The surface in question is a mixed patch on the DNA polymerase III subunit chi from Pseudomonadota: greasy and aromatic side chains from two helices, a short piece of strand with an acidic end, and loops that carry prolines, glycine and several charges. This protein belongs to the machinery that copies bacterial DNA. The binder is a nanobody, a single antibody domain that reaches its target mainly through three loops, CDR1, CDR2 and CDR3. Structures and outcomes alike come from computation on modelled interfaces; nothing here is measured in the laboratory.

Target sequence: MGVPQVDFYILAGSVDAVRLKFACGIIEQAFLDGRRVLAWTDDAPQLDALDDLLWTFADRSFVPHEKLATDATSEAPVALVAGASPLPAGYDVLVNLGSRSAPADVAIERIVEIVDADDTRRRQGRERFREYRERGWTQQHHNIASET

Starting nanobody: QVQLQESGGGTVQPGGSLKLSCSAAPEIAGSIYYMGWFRQAPGQEREFVAGILWSRGSTYYADSVKGRFTISRDNAMNAVYLQMNSVKAEDTAVYYCAAVVRLLGGISPEYAYYWGQGTQVTVSS

This is the structural model for those sequences.
């Protein structure tokens, strides 16, 4: 397994709900491309918000997903996890919505980092970018204008 | 070509019960991953109601219907049901069945969404 590709998406606003809705679009596209997706948040309230949004964020979208609690396996192509515990294995794409860096030994081909103009999330995102660079990981950034 | 067909809609009094059914066409029946229900009232955005993971039977509900609605499935009939109890005026809507189907390709799995045409539920005193 080579090093992961990290894609930073930098949103113009600072509203977390907008950032989570953008994440739903990324998750949906990866699912439609046949990928297994792990979405990672810091805490349960944010995880619950993402869970609800994935059911409703776009007309005609129905992304199959499951919150992973104590169960180490899931048949759903999208899994949602919160907290600092070891990340479950077997996923192709990590969508990082939390503050923590992906583990250095992660076995994932693509990491999606979604940051916005919020001062704290922006600062933490710069720290993660620097950390991934020191690991020798390939990184790109994508500036996202206002949503249309 | 209709891939999902809803039935069971109609008029029901507040506090009453109604059961919706949705059956999947044979072309997609063997590959169902998830099925569920959405609804749309006049002038409102479509909203998620309930869903069920086909393999494990795990169920998901919108907060607005928790405790009142129950989703269930029949794997042999490739059908999903929505039991609506203690209905309220705000449950009035067109109810749409939806399914996520795994397309069995050569190299990697792909998924497709299917939607039914909708069935009207009207809660009226």
């Amino acid at each position: 397994m080579g090093v992961p590709q990290v894609d930073f998406y930098i949103l113009a606003g600072s509203v977390d709900a907008v950032r989570l809705k953008f994440a739903c679009g990324i998750i949906e596209q990866a699912f439609l491309d046949g990928r297994r997706v792990l979405a990672w948040t810091d805490d349960a309230p944010q995880l619950d918000a993402l869970d609800d949004l994935l059911w409703t964020f776009a007309d005609r979208s129905f992304v199959p997903h499951e919150k992973l609690a104590t169960d180490a396996t899931s048949e759903a192509p999208v899994a949602l996890v919160a907290g600092a515990s070891p990340l479950p294995a077997g996923y192709d794409v990590l969508v990082n919505l939390g503050s923590r860096s992906a583990p250095a030994d992660v076995a994932i081909e693509r990491i999606v980092e979604i940051v916005d103009a919020d001062d704290t999330r922006r600062r933490q995102g710069r720290e993660r970018f620097r950390e991934y660079r020191e690991r020798g990981w390939t990184q790109q950034h994508h500036n996202i204008a206002s949503e249309t | 070509q209709v891939q999902l067909q809803e039935s069971g809609g109609g008029t029901v009094q507040p506090g009453g019960s109604l059961k919706l059914s949705c059956s999947a066409a044979p072309e997609i029946a063997g590959s169902i991953y998830y099925m569920g229900w959405f609804r749309q009232a006049p002038g409102q955005e479509r909203e998620f109601v309930a869903g069920i993971l086909w393999s494990r039977g795990s169920t998901y509900y919108a907060d607005s219907v928790k405790g009142r609605f129950t989703i269930s499935r029949d794997n042999a009939m490739n059908a999903v049901y929505l039991q609506m109890n203690s209905v309220k005026a705000e449950d009035t809507a067109v109810y749409y069945c939806a399914a996520v189907v795994r397309l069995l390709g050569g190299i990697s799995p792909e998924y497709a969404y299917y939607w039914g045409q909708g069935t009207q539920v009207t809660v009226s005193s």

Numbers run sequentially along each chain. On the target, the helices offer Phe31, Leu32, Asp33, Trp55 and Thr56, the strand offers His65 and Glu66, and the loops between them include Gly34, Arg35, Phe62, Pro64, Glu75 and Pro77. Each step edits the working design, which is the best one so far.

### Step 1: V100W

Problem: Val100 sits in CDR3 of the starting nanobody. The edit swaps a small greasy side chain for a large aromatic one. Would V100W help or hurt the interaction with the target?

Solution: Hurt; the prediction is plainly worse. The model settles on no reliable placement for the binder before or after the edit, so there are no contacts to explain the result. The working design keeps Val100.

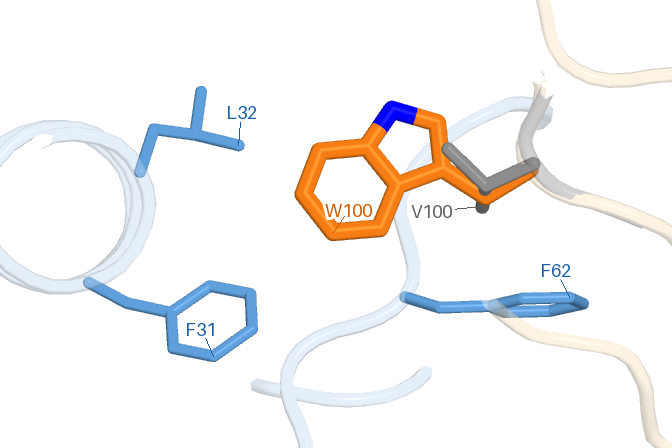
V100W in close-up, with the old side chain gray, the new one orange and target residues Phe31, Leu32 and Phe62 blue; the old binder is laid onto the new pose. Each close-up shows one of several predicted models, with close polar atoms joined by dashes; the text follows the consensus of the predictions, so the two can differ.

### Step 2: Y34R

Problem: Tyr34 lies in CDR1. The edit trades an aromatic ring for a long, positively charged chain. Judge the Y34R variant: does binding to the target drop?

Solution: Yes, predicted binding drops plainly. Again neither version has a placement firm enough to read contacts from, so the cause stays open. Tyr34 remains in the working design.

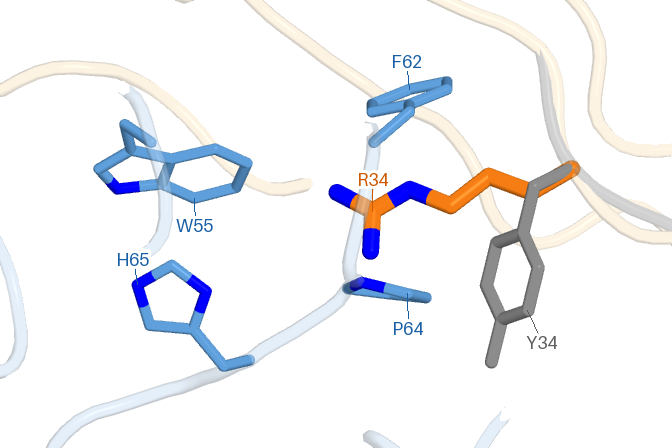
Y34R in close-up, near target residues Trp55, Phe62, Pro64 and His65, with the old binder laid onto the new pose.

### Step 3: Y33E and S108P

Problem: Two edits arrive together. Y33E puts an acid in place of an aromatic residue in CDR1, and S108P puts a rigid, nonpolar ring in place of a small polar residue in CDR3. Where does the double variant land relative to the working design?

Solution: Above it, by a clear predicted margin. Contacts can now be read: the binder's Pro108 rests against the target's Gly34 and Arg35, while Glu33 holds no lasting contact. Pro108 probably contributes through its nonpolar surface, but the edits are not separated, so neither earns the credit alone. Both are carried forward.

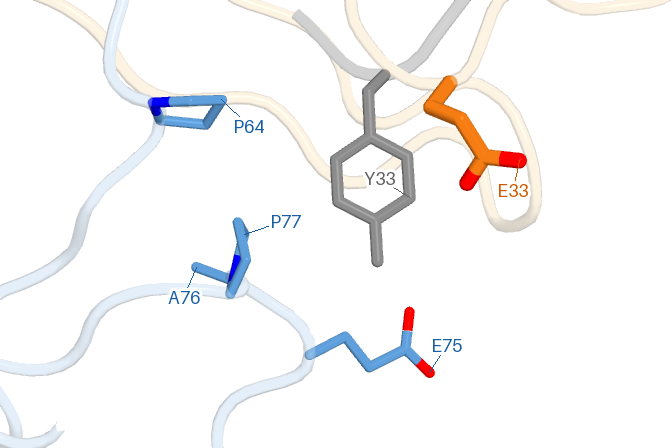
Y33E in close-up, with target residues Pro64, Glu75, Ala76 and Pro77.

### Step 4: Y113V

Problem: Tyr113 is near the end of CDR3. The edit removes its ring and hydroxyl and leaves a compact, greasy side chain. Would Y113V help or hurt the interaction with the target?

Solution: Help, and by a large predicted margin. Oddly, Tyr113 has the richer contacts: a hydrogen bond to the target's Glu28 and packing against Glu28, Phe31, Leu32, Ser61 and Phe62. Val113 keeps only Phe62. Elsewhere, the binder's Phe38 gains Thr56 and Pro108 loses Gly34. That tally does not account for so large a gain. Y113V joins the working design.

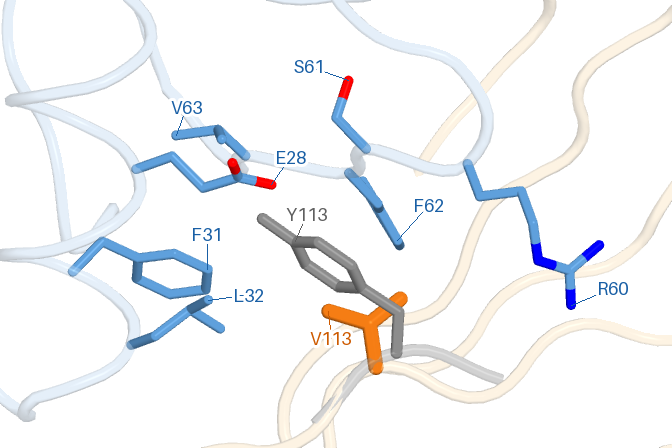
Y113V in close-up, with target residues including Glu28, Phe31, Leu32, Ser61 and Phe62.

### Step 5: A98K

Problem: Ala98 stands at the start of CDR3. The edit replaces a tiny side chain with a long, positively charged one. Judge the A98K variant: does binding to the target drop?

Solution: Yes, predicted binding drops steeply. Ala98 packs against the target's Phe62, and with Lys98 the model no longer finds a dependable placement. A likely reason is bulk, since lysine is far larger than the alanine that fits there. Ala98 stays.

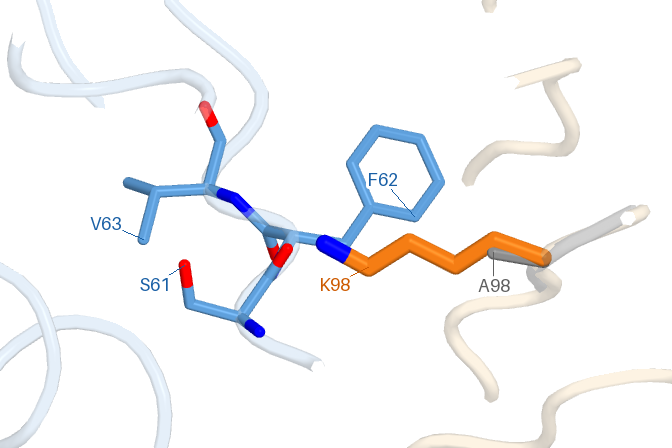
A98K in close-up, laid onto the earlier design's pose, with target residues Ser61, Phe62 and Val63.

### Step 6: A98V

Problem: The same CDR3 position now receives a side chain that is greasy like alanine but somewhat larger. Where does the A98V variant land relative to the working design?

Solution: Far below it, according to the prediction. Val98 still packs against the target's Phe62, as Ala98 does, but Phe38 loses Thr56 and Val113 loses Phe62. Even modest extra bulk seems to disturb the neighbors here. The working design again keeps Ala98.

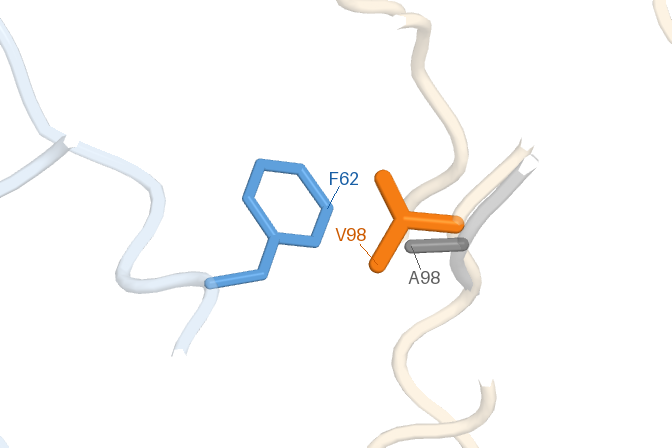
A98V in close-up, with target residue Phe62.

### Step 7: P109T and Y111Q

Problem: Both edits fall in the middle of CDR3. P109T exchanges a rigid ring for a small polar side chain, and Y111Q exchanges an aromatic ring for a flexible polar chain. Would the pair help or hurt the interaction with the target?

Solution: Hurt; the pair is predicted to be plainly worse. Position 109 keeps its backbone-to-backbone hydrogen bond with the target's Gly34. Tyr111 packs on Phe31, Leu32 and Gly34, whereas Gln111 touches only Phe31, though its backbone hydrogen bond with Leu32 survives. Losing the ring's greasy surface may be the cost, but the edits are not tested apart. Neither is kept.

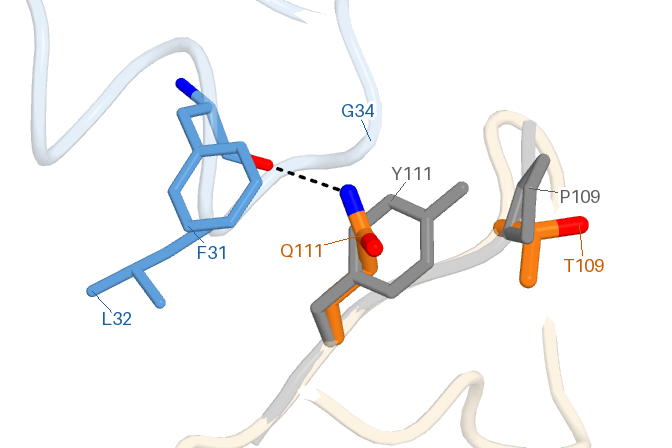
Y111Q and P109T in close-up, with target residues Phe31, Leu32 and Gly34.

### Step 8: R56W

Problem: Arg56 belongs to CDR2. The edit gives up a positive charge for a broad aromatic ring. Judge the R56W variant: does binding to the target drop?

Solution: No, the predicted binding holds steady. Arg56 packs on the target's Glu75 and forms a salt bridge with it; Trp56 keeps the packing and loses the salt bridge. Pro108 also picks up Gly34. The remaining packing may offset the lost charge pairing. With no gain to justify a change, Arg56 stays.

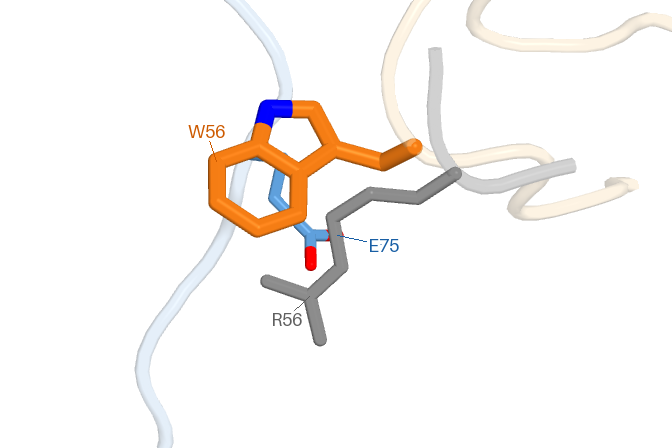
R56W in close-up, with target residue Glu75.

### Step 9: L53I and E110P

Problem: L53I reshapes a greasy side chain in CDR2 without changing its character. E110P replaces an acid in CDR3 with a neutral, rigid ring. Where does the double variant land relative to the working design?

Solution: Above it, by a clear predicted margin. Residue 53 packs on the target's Glu75 either way. Glu110 only grazes Leu32, Asp33 and Gly34, while Pro110 packs on Asp33. Pro108 gains Gly34, and Pro109 gives up its backbone hydrogen bond there. Removing an acid beside the acidic Asp33 plausibly eases repulsion, though the edits are not separated. Both enter the working design.

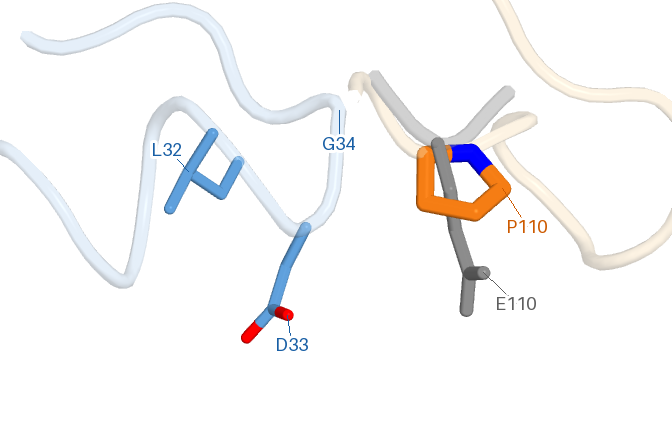
E110P in close-up, with target residues Leu32, Asp33 and Gly34.

### Step 10: Y60D and P108T

Problem: Y60D turns an aromatic residue in CDR2 into a short acid. P108T turns the CDR3 proline into a small polar residue. Would the pair help or hurt the interaction with the target?

Solution: Hurt, and badly, in the prediction. Tyr60 packs on the target's Glu66 and hydrogen-bonds to it, and Pro108 packs on Gly34 and Arg35. The variant has no trustworthy placement, so its own contacts are unknown. An aspartate facing Glu66 would set like charges together, a probable part of the trouble, but the shares cannot be divided. Both edits are dropped.

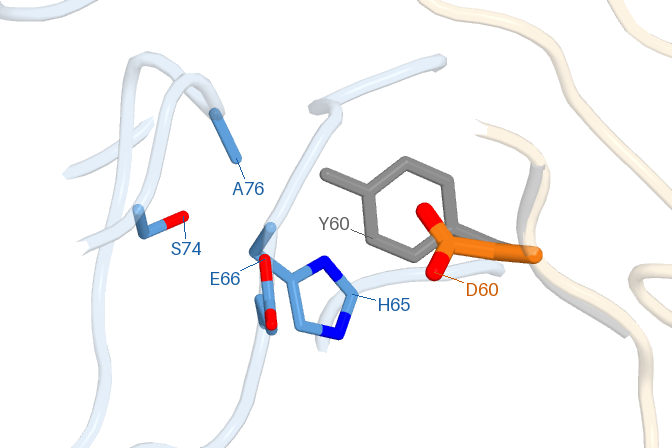
Y60D in close-up, laid onto the earlier design's pose, with target residues His65, Glu66, Ser74 and Ala76.

### Step 11: G36P and P109D

Problem: G36P puts a rigid ring where CDR1 has its smallest residue. P109D puts an acid into CDR3. Judge the double variant: does binding to the target drop?

Solution: Yes, predicted binding falls a long way. Before the edits, Gly36 lightly meets the target's Phe62, and Pro109 lightly meets Asp33 and Gly34. Afterward the placement is unreliable. An acid near Asp33 may well be unwelcome, but G36P could matter as much. The working design is unchanged.

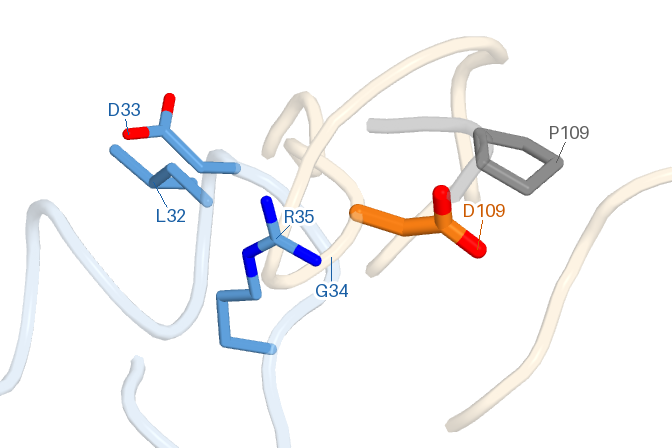
P109D in close-up, laid onto the earlier design's pose, with target residues Leu32, Asp33, Gly34 and Arg35.

### Step 12: I107L

Problem: Ile107 is in CDR3, and the edit swaps it for a greasy residue of the same size. Where does the I107L variant land relative to the working design?

Solution: On par, as predicted. Ile107 makes only a passing contact with the target's Arg35, and Leu107 makes no lasting one. So little is at stake at this position that the level result is unsurprising. Ile107 stays.

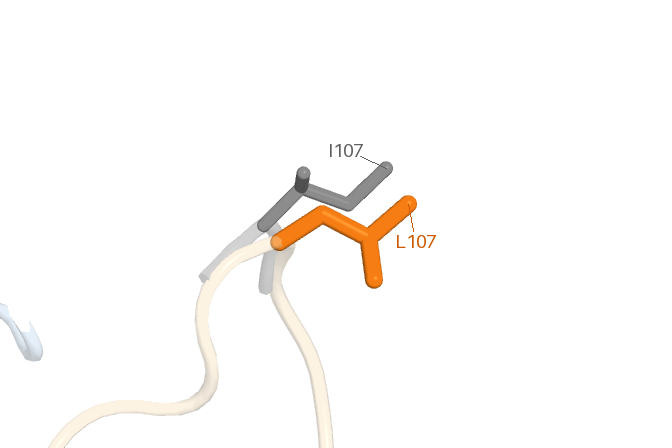
I107L in close-up, with no target residue near enough to be drawn.

### Step 13: P110M and Y111V

Problem: Two neighbors in CDR3 change. P110M replaces a rigid ring with a flexible greasy chain, and Y111V replaces an aromatic ring with a small greasy side chain. Would the pair help or hurt the interaction with the target?

Solution: Hurt, by a large predicted margin. Met110 still packs on the target's Asp33. Val111 keeps Phe31, Leu32 and the backbone hydrogen bond with Leu32, but loses Gly34. Phe38 loses Thr56, while the binder's Ser55 gains a hydrogen bond to Glu75. Valine offers less surface than tyrosine, which may contribute, yet the listed losses look small for such a fall. Neither edit is kept.

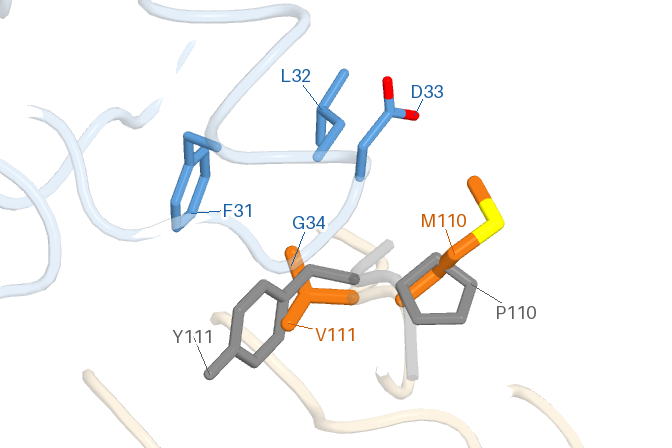
Y111V and P110M in close-up, with target residues Phe31, Leu32, Asp33 and Gly34.

### Step 14: Y34H and R56W

Problem: Y34H exchanges one aromatic ring in CDR1 for a smaller, more polar one, and R56W returns in CDR2. Judge the double variant: does binding to the target drop?

Solution: No, it is predicted to stay level. Tyr34 packs on the target's Pro64 and Pro77; His34 packs on Phe62 and Pro64. Trp56 again keeps Glu75 without the salt bridge. Ile53 loses Glu75, and Tyr60 trades Glu66 for Trp55. A ring at position 34 still finds greasy partners, which may help the design absorb these shifts. The working design stands.

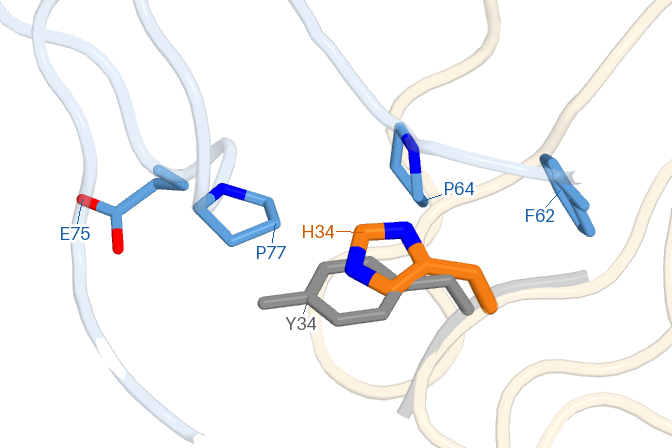
Y34H in close-up, with target residues Phe62, Pro64, Glu75 and Pro77.

### Step 15: Y34F and A99M

Problem: Y34F only strips the hydroxyl from the CDR1 tyrosine. A99M greatly lengthens a small CDR3 side chain. Where does the double variant land relative to the working design?

Solution: Far below it, the prediction says. Tyr34 packs on the target's Pro64 and Pro77, and Ala99 brushes Phe62; the variant loses any dependable placement. Methionine's added bulk is a reasonable suspect, but this pair alone cannot settle it. Both edits are left out.

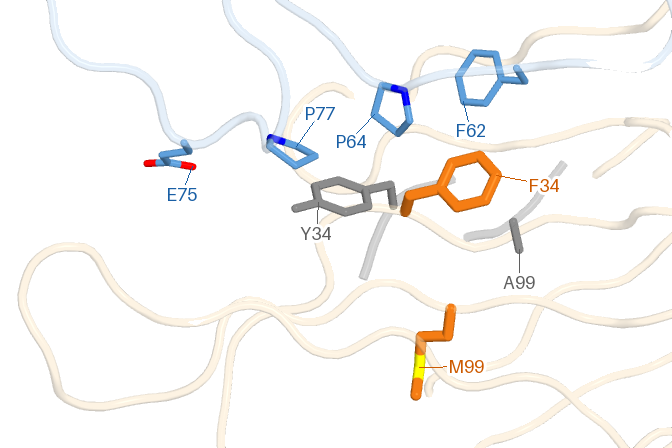
Y34F and A99M in close-up, with target residues Phe62, Pro64, Glu75 and Pro77.

### Step 16: Y34F and R56N

Problem: Y34F returns, now beside R56N, which replaces the charged CDR2 arginine with a shorter, neutral polar residue. Would the pair help or hurt the interaction with the target?

Solution: Neither, really; the prediction is level. Phe34 packs on the target's Pro64, Ala76 and Pro77, so the ring does its work without the hydroxyl. Asn56 merely grazes Glu75 and has no salt bridge. Since Y34F is tolerated here, suspicion for the previous step's fall shifts toward A99M. The working design keeps Tyr34 and Arg56.

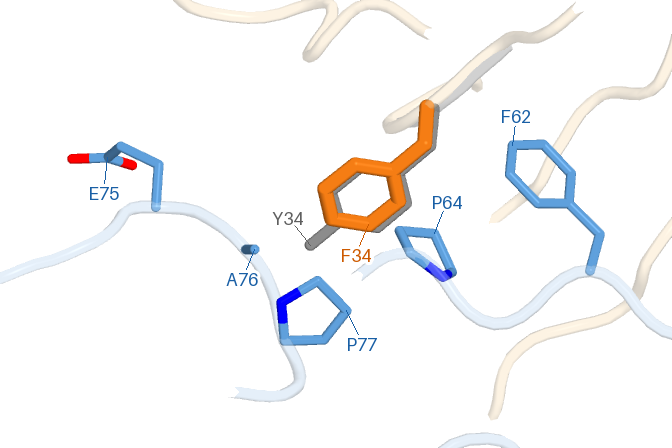
Y34F in close-up, with target residues Phe62, Pro64, Glu75, Ala76 and Pro77.

### Step 17: I53F

Problem: Ile53 is in CDR2, and the edit gives it a larger, aromatic side chain. Judge the I53F variant: does binding to the target drop?

Solution: No, predicted binding holds steady. Ile53 packs on the target's Glu75, while Phe53 reaches Pro64, Glu75 and Ala76. The extra contact brings no predicted gain, and the contacts do not say why. Ile53 stays.

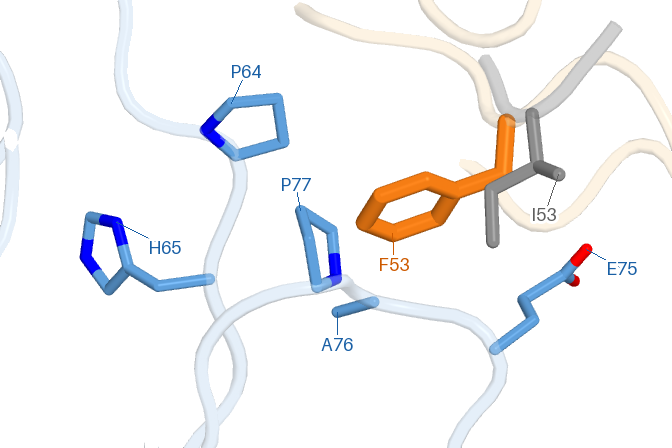
I53F in close-up, with target residues Pro64, His65, Glu75, Ala76 and Pro77.

### The design that stands

The best design overall is the one reached at step 9, carrying Y33E, S108P, Y113V, L53I and E110P. It is predicted to be far better than the starting nanobody, and its modelled interface is confident.

Final nanobody: QVQLQESGGGTVQPGGSLKLSCSAAPEIAGSIEYMGWFRQAPGQEREFVAGIIWSRGSTYYADSVKGRFTISRDNAMNAVYLQMNSVKAEDTAVYYCAAVVRLLGGIPPPYAVYWGQGTQVTVSS

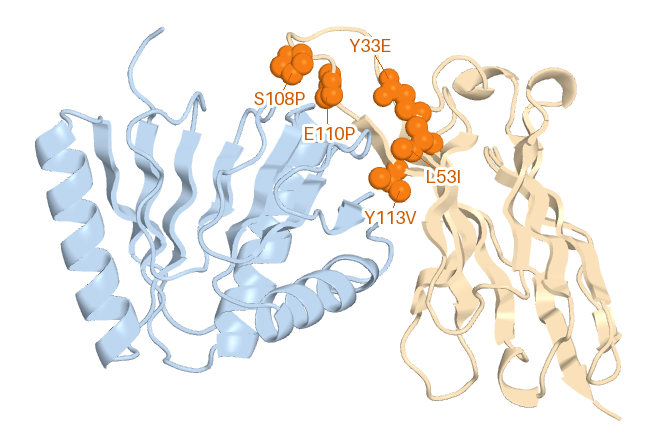
The whole final complex, with the target pale blue, the binder pale orange and the side chains that differ from the start shown as orange spheres.

### What this target wants from a binder

The predictions favor a greasy center with polar contacts at its rim. In the center, Tyr111 covers Phe31, Leu32 and Gly34, and both pairs that replace it fare worse, so a large aromatic residue looks the safest choice. Phe38 reaches Trp55, Thr56 and Phe62. Phe62 also meets Ala98, Val100 and Val113. Position 98 should stay as small as alanine, position 113 favors valine over tyrosine, and bulk at position 99 is suspect.

Position 34 wants an aromatic ring against Pro64: phenylalanine and histidine each hold level in a pair, while arginine does worse in the starting design. Prolines at 108 and 110 suit the stretch from Asp33 to Arg35, though both arrived in pairs.

At the rim, Tyr60 serves Glu66, and Trp115 packs on Arg60 and hydrogen-bonds to its backbone. Arg56 pairs with Glu75, but that salt bridge appears dispensable. Position 53 accepts leucine, isoleucine or phenylalanine, and position 107 matters little. Above all, it seems wise to avoid placing acids beside Asp33 or Glu66, a caution that rests on paired edits and so remains provisional.